# Fitting a nanobody to a greasy, acidic site on a streptococcal protein

A surface that mixes exposed hydrophobic side chains with carboxylates poses a chemical problem: a binder has to cover the greasy parts without stranding charged groups away from water. The site here, on a PF06279 family protein from Streptococcus, is such a surface, and the binder is a nanobody. The structures and every effect on binding come from a model's predictions, and none has been measured.

Target sequence: MYQVIRMYGDLEPWWFLDDWKDDIVKVSSFENYYEALRYYKKEWLSLYKCYPQYDSRSRIMTAFWNQKDQRWCEECGDFLQQYDSIALLKNWRNIPKKWYRPGYSRRYDKTCTHPKRHKIRRKLQD

Starting nanobody: QVQLQESGGGLVQAGGSLRLSCAASGSTIRPSITGWYRQAPGKQREFVAISYASRTRYAGSVKGRFTISRDNAKNTVYLQMNSLEPEDTAVYYCNVNERGVDYWGQGTQVTVSA

Here is the predicted structure of the unmutated complex.
Amino acid sequence: MYQVIRMYGDLEPWWFLDDWKDDIVKVSSFENYYEALRYYKKEWLSLYKCYPQYDSRSRIMTAFWNQKDQRWCEECGDFLQQYDSIALLKNWRNIPKKWYRPGYSRRYDKTCTHPKRHKIRRKLQD
Amino acid sequence: QVQLQESGGGLVQAGGSLRLSCAASGSTIRPSITGWYRQAPGKQREFVAISYASRTRYAGSVKGRFTISRDNAKNTVYLQMNSLEPEDTAVYYCNVNERGVDYWGQGTQVTVSA
């Protein structure tokens, strides 16, 4: 069973702090890995259109953000960067390391124009 | 640039307690992920605990026995270690991850005798 999850909060999706599921805003479940990956790519492209920055990881997880989207943290005495994230999980855990896609490892910043949808789709598939 | 100094290690009998401290200088730690890792002889460095803001994660082998905490005024992270076992014997390292960059302390030895 595979999950494609959407998350929003103070942290990127790969840290898995004990309360990490509190950041989940949407869960989509799949029996078929290909169906899950196709859905991940579709949602990924939608997020890509909305954010100037992202960090994509080979484990098929991406954090998207805008530097202006920050939350005051009273106990920190500082602002925390907010992330809109998507992750593909197998049984609520990382996919096996053998399935990692090195070509998915990429960071992007806002000094570049937002890539066209078809360009980013090809980047993810590579 | 963040510099980290661990202290509080030592020799303790099984069942005992120690409190490790990690003082940070050169930057504040409160907007960064902070944590503790350990390395036993002949083994790879392993995760012990991390915290960010009020949120935490512990390795399964230490959960319920170890507590990570911080004092923002002193820019210091702590690891309270209770019910220590000989298997906890290792060099303990403080870590700060700031925007993807890891900073490490020099380590402090913890030895738990039977």

Numbering runs sequentially along each chain, without an antibody scheme. Every swap is in the nanobody, and each mutant is built on and compared with the running best.

At the start, the nanobody's I33, I50, Y52, R55, T56, R57 and N97 meet a target loop running from D10 to D19. Its R30 and S54 reach a second patch, at target E75 and C76.

## CDR1 and CDR2 across the two patches

P31Y is predicted to destabilize the complex severely. The CDR1 proline only grazes target D78, and with tyrosine the model finds no reliable binding arrangement. A rigid aromatic ring may fit poorly here, though there are no contacts to confirm that.

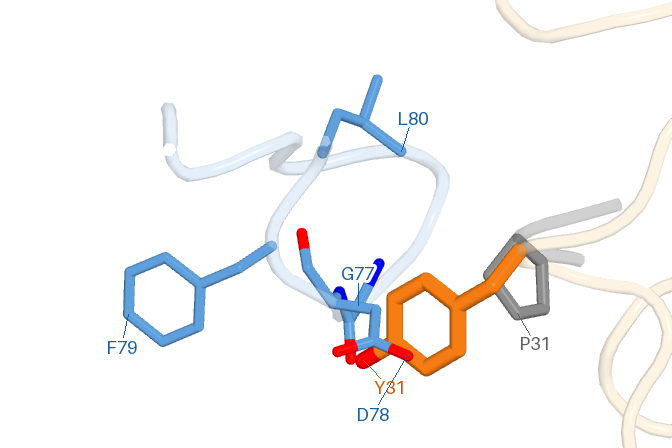
P31Y overlaid on the earlier pose near target D78, F79 and L80, with the old side chain gray, the new one orange and target residues blue. Dashes in these pictures mark polar contacts in a single prediction; the text follows the consensus of the predictions, so the two can differ.

Y52F+S54G+R57M, all in CDR2, is computed to be unfavorable. Phenylalanine keeps tyrosine's packing against target D10, L11 and L80, but glycine gives up the hydrogen bond to target E75. Methionine loses arginine's hydrogen bond to the target W15 backbone and its contact with F16. These losses plausibly matter, but the swaps cannot be separated.

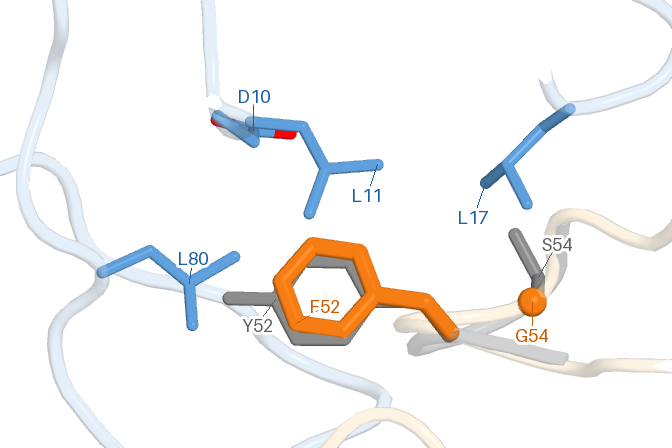
Y52F and S54G near target D10, L11, L17 and L80, with the old binder overlaid on the new pose.

A53L is predicted to stabilize the complex, and becomes the running best. Alanine hardly reaches target C73, C76 and L80, whereas leucine rests against C76. The binder also shifts: its I50 gains target W15, its Y52 gains target L17 and a hydrogen bond to D10, and its S54 lets go of target E75. The benefit may come from both the added nonpolar contact and the new seating.

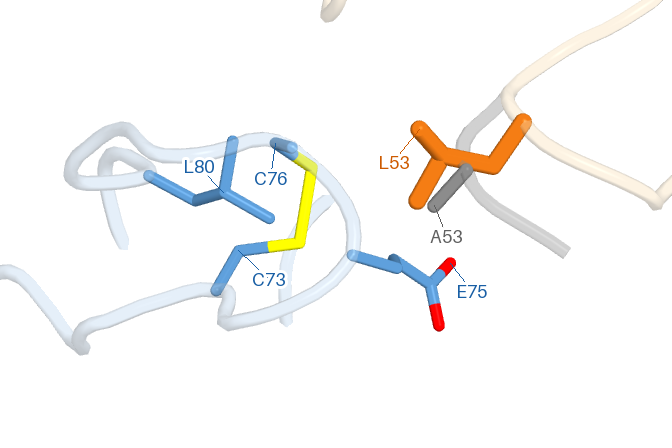
A53L beside target C73, E75, C76 and L80.

I33R is predicted to be highly damaging. This CDR1 isoleucine lies against target L11 and W15, and the mutant has no dependable pose. A long, charged side chain is probably hard to accommodate against those hydrophobic residues.

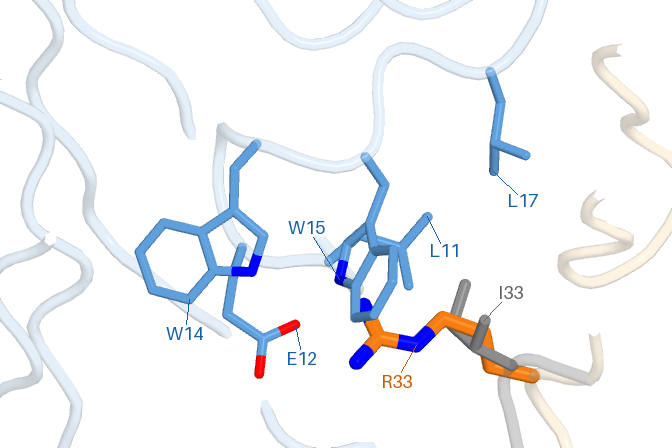
I33R overlaid on the earlier pose near target L11, E12 and W15.

R30M+Y52M+R55W is computed to be strongly unfavorable, again without a credible pose. Beforehand, binder R30 touches target C76, Y52 sits against the target loop, and R55 forms salt bridges with target D19 and D23. Tryptophan cannot replace that charge pairing, although any of the swaps could contribute.

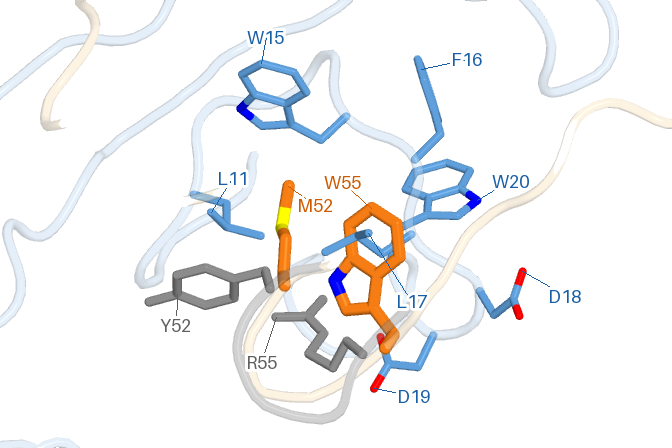
R55W and Y52M overlaid on the earlier pose near target L11, L17 and D19.

## CDR3 and the flanks of the site

G100R is predicted to be advantageous and is carried forward. The CDR3 glycine only brushes target E12 and R107, while arginine reaches target W65. Arginine's flat, positive tip suits aromatic surfaces, and the nearby acid E12 may also favor it.

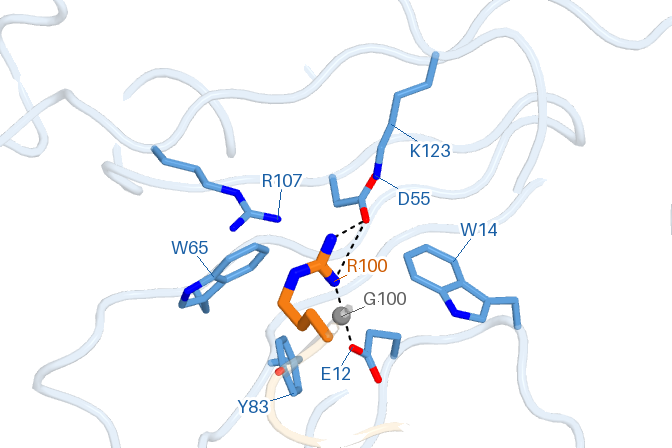
G100R among target E12, D55, W65, Y83 and R107.

P31T+L53Y+R100D is predicted to destabilize the complex. Threonine scarcely touches target D78, while tyrosine hydrogen-bonds to it and packs against C76 and L80. Aspartate leaves target W65 and pairs with the target's own R57 and R107, but also sits close to the target's acidic E12 and D55. The pose shifts, giving binder R30 a salt bridge to target D78 and pulling binder Y52 off target D10. Charge repulsion and the lost packing may outweigh the new bonds.

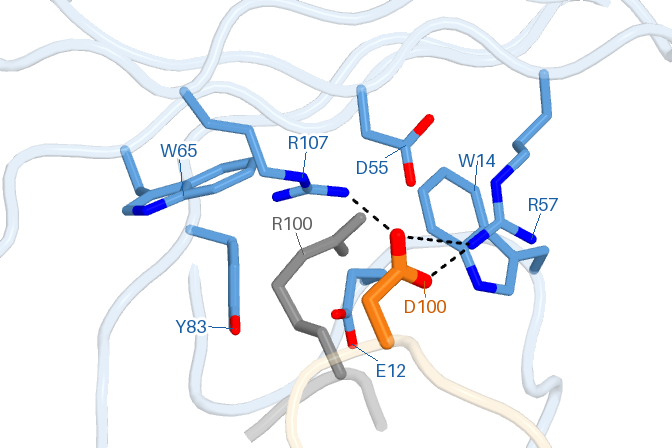
R100D among target E12, D55, R57, W65 and R107.

## Side chains facing W15 and C76 on the target

I33V is predicted to be tolerated, leaving the running best unchanged. The shorter valine loses target L11 but keeps W15, which suggests that a compact hydrophobic group against the tryptophan is enough.

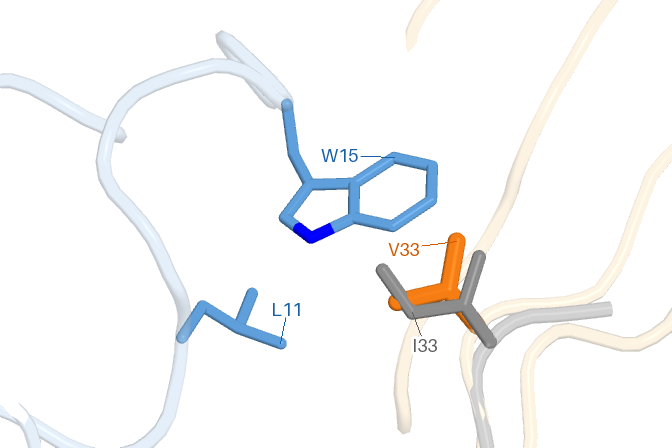
I33V beside target L11 and W15.

R57F is predicted to be severely damaging. Phenylalanine still lies against target F16 and L17, but it cannot donate arginine's hydrogen bond to the target W15 backbone. This lone swap points to that bond, or the arginine's charge, as important. It also offers a reason for the earlier setback involving R57M.

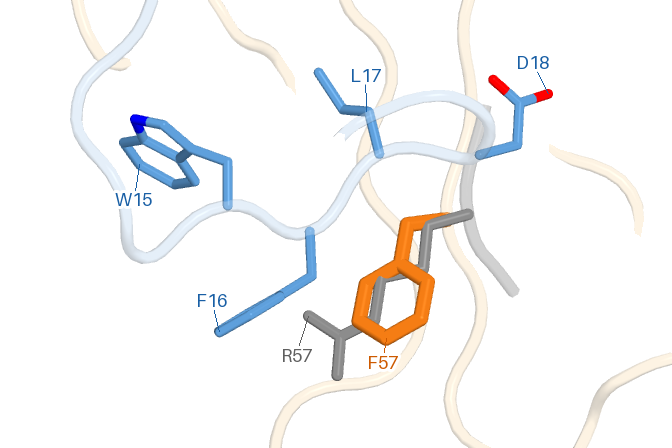
R57F beside target W15, F16, L17 and D18.

L53W is computed to be unfavorable. Tryptophan keeps target C76 and adds L80, yet the neighboring binder Y52 loses its hydrogen bond to target D10 and its contact with L17. Since leucine also outperforms alanine, the position seems to suit a medium-sized side chain.

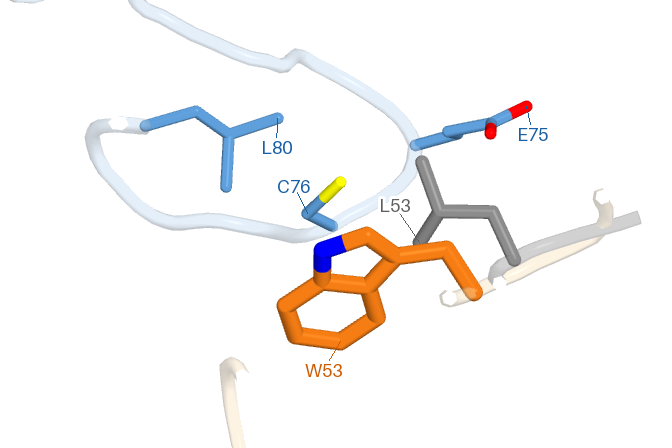
L53W beside target E75, C76 and L80.

P31K is predicted to be roughly neutral and is not adopted at this point. Where proline skims target D78 and L80, lysine packs against them and C76, forms a salt bridge with D78 and hydrogen-bonds to the F79 backbone. These contacts do not explain the absence of a gain, though the cost of desolvating and ordering a lysine might offset them.

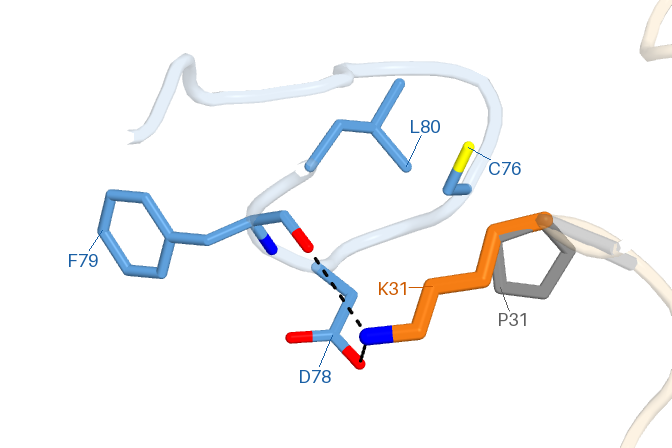
P31K beside target C76, D78, F79 and L80.

## The target loop and its surroundings

I33T+Y52N+R57Y is predicted to destabilize the complex greatly, and no convincing pose emerges. Polar side chains replace the isoleucine and tyrosine that cover target L11, and the arginine that bonds to the target W15 backbone is gone. Each is a plausible liability.

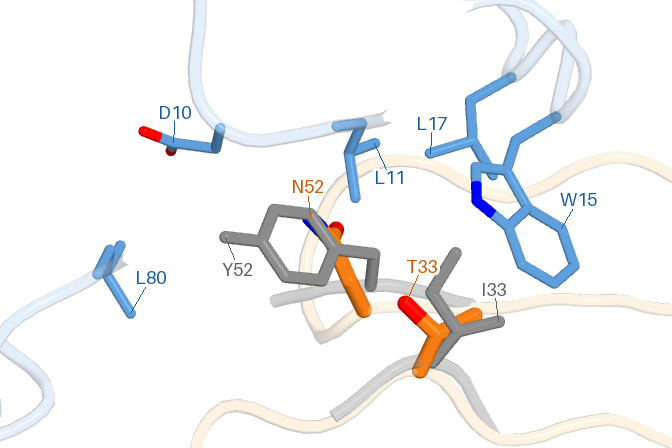
Y52N and I33T overlaid on the earlier pose near target D10, L11, W15 and L17.

Y52N+R55D+R57Q is computed to be highly unfavorable, with the model unable to place the binder reliably. The mutant removes the ring against target L11 and the arginine at the W15 backbone, and puts an acid where binder R55 paired with target D19 and D23. Repulsion is a likely contributor, but is not tested alone.

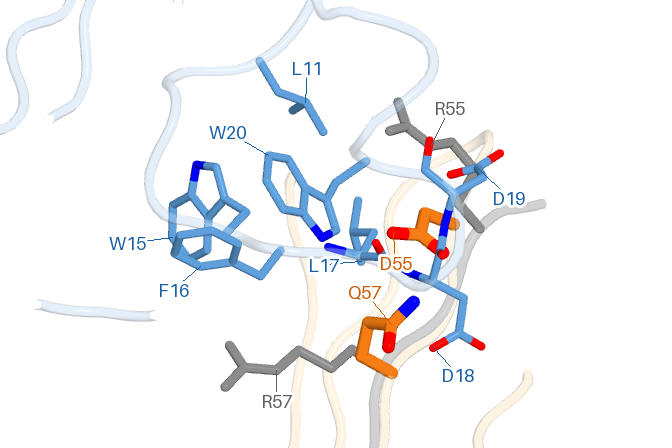
R55D and R57Q overlaid on the earlier pose near target W15, L17, D18 and D19.

R100Q is predicted to be damaging. Glutamine retains the contact with target W65 and even adds a hydrogen bond to E12. Reaching the tryptophan is evidently not the whole story, and a preference for positive charge would fit the glycine, aspartate and glutamine results alike.

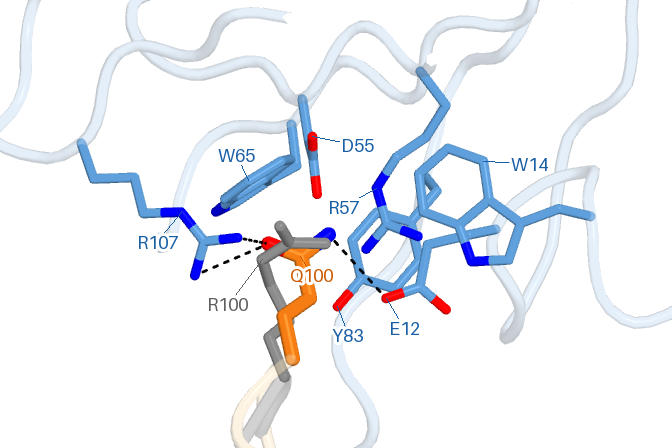
R100Q among target E12, D55, W65 and Y83.

P31K+I33V+Y52F is predicted to stabilize the complex, and becomes the running best. Lysine repeats its contacts around target D78, and valine holds target W15. Phenylalanine gives up the hydrogen bond to target D10 and trades L17 for L80, still packing against D10 and L11. Elsewhere, binder R30 gains a salt bridge to target D78, and binder L53 reaches target C73. P31K and I33V are each neutral alone and Y52F is never tried alone, so the credit belongs to the combination.

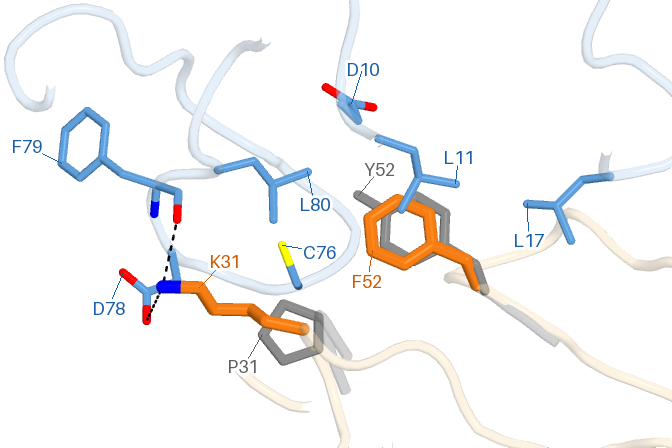
Y52F and P31K near target D10, L11, D78 and L80.

Y58M+N97D+R99G is computed to be unfavorable. Binder position 58 has no lasting target contact before or after, and aspartate keeps asparagine's contact with target W15. Glycine adds a backbone hydrogen bond to target R107 where arginine had no steady partner. However, binder R100 loses target W65 and the hydrogen bond it had been making to Y83, so a disturbed CDR3 may be the cost.

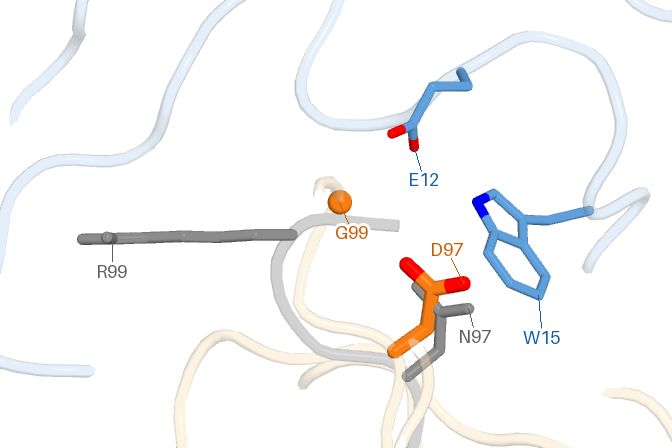
N97D and R99G near target E12 and W15.

## What the target wants

The best design overall carries P31K+I33V+Y52F+A53L+G100R. It has a confidently modelled interface and is predicted to be far more favorable than the start.

Final nanobody: QVQLQESGGGLVQAGGSLRLSCAASGSTIRKSVTGWYRQAPGKQREFVAISFLSRTRYAGSVKGRFTISRDNAKNTVYLQMNSLEPEDTAVYYCNVNERRVDYWGQGTQVTVSA

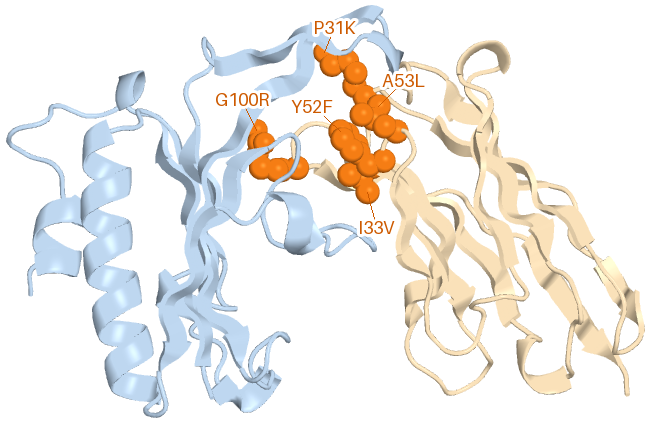
The whole final complex, with the target pale blue, the binder pale orange and side chains that differ from the start as orange spheres.

The predictions favor a hydrophobic center. That means isoleucine or valine at binder position 33 against target W15, an aromatic ring at 52 against target L11, and leucine at 53 against target C73 and C76. Binder I50, T56 and N97, unchanged in the final design, add contacts along the target loop.

Around that center, they favor long, positive side chains. Binder R57 bonds to the target W15 backbone, and R100 lies against target W65 while pairing with E12 and bonding to Y83. Binder R55 meets target D19 and D23, and R30 and K31 meet target D78, although the evidence for these comes from combined swaps.

The predictions argue against tyrosine at 31, arginine at 33, tryptophan at 53, and giving up the arginines at 57 or 100. Acids at 55 and 100 also look risky. Extra contacts alone do not ensure a predicted gain, so check what each swap costs its neighbors.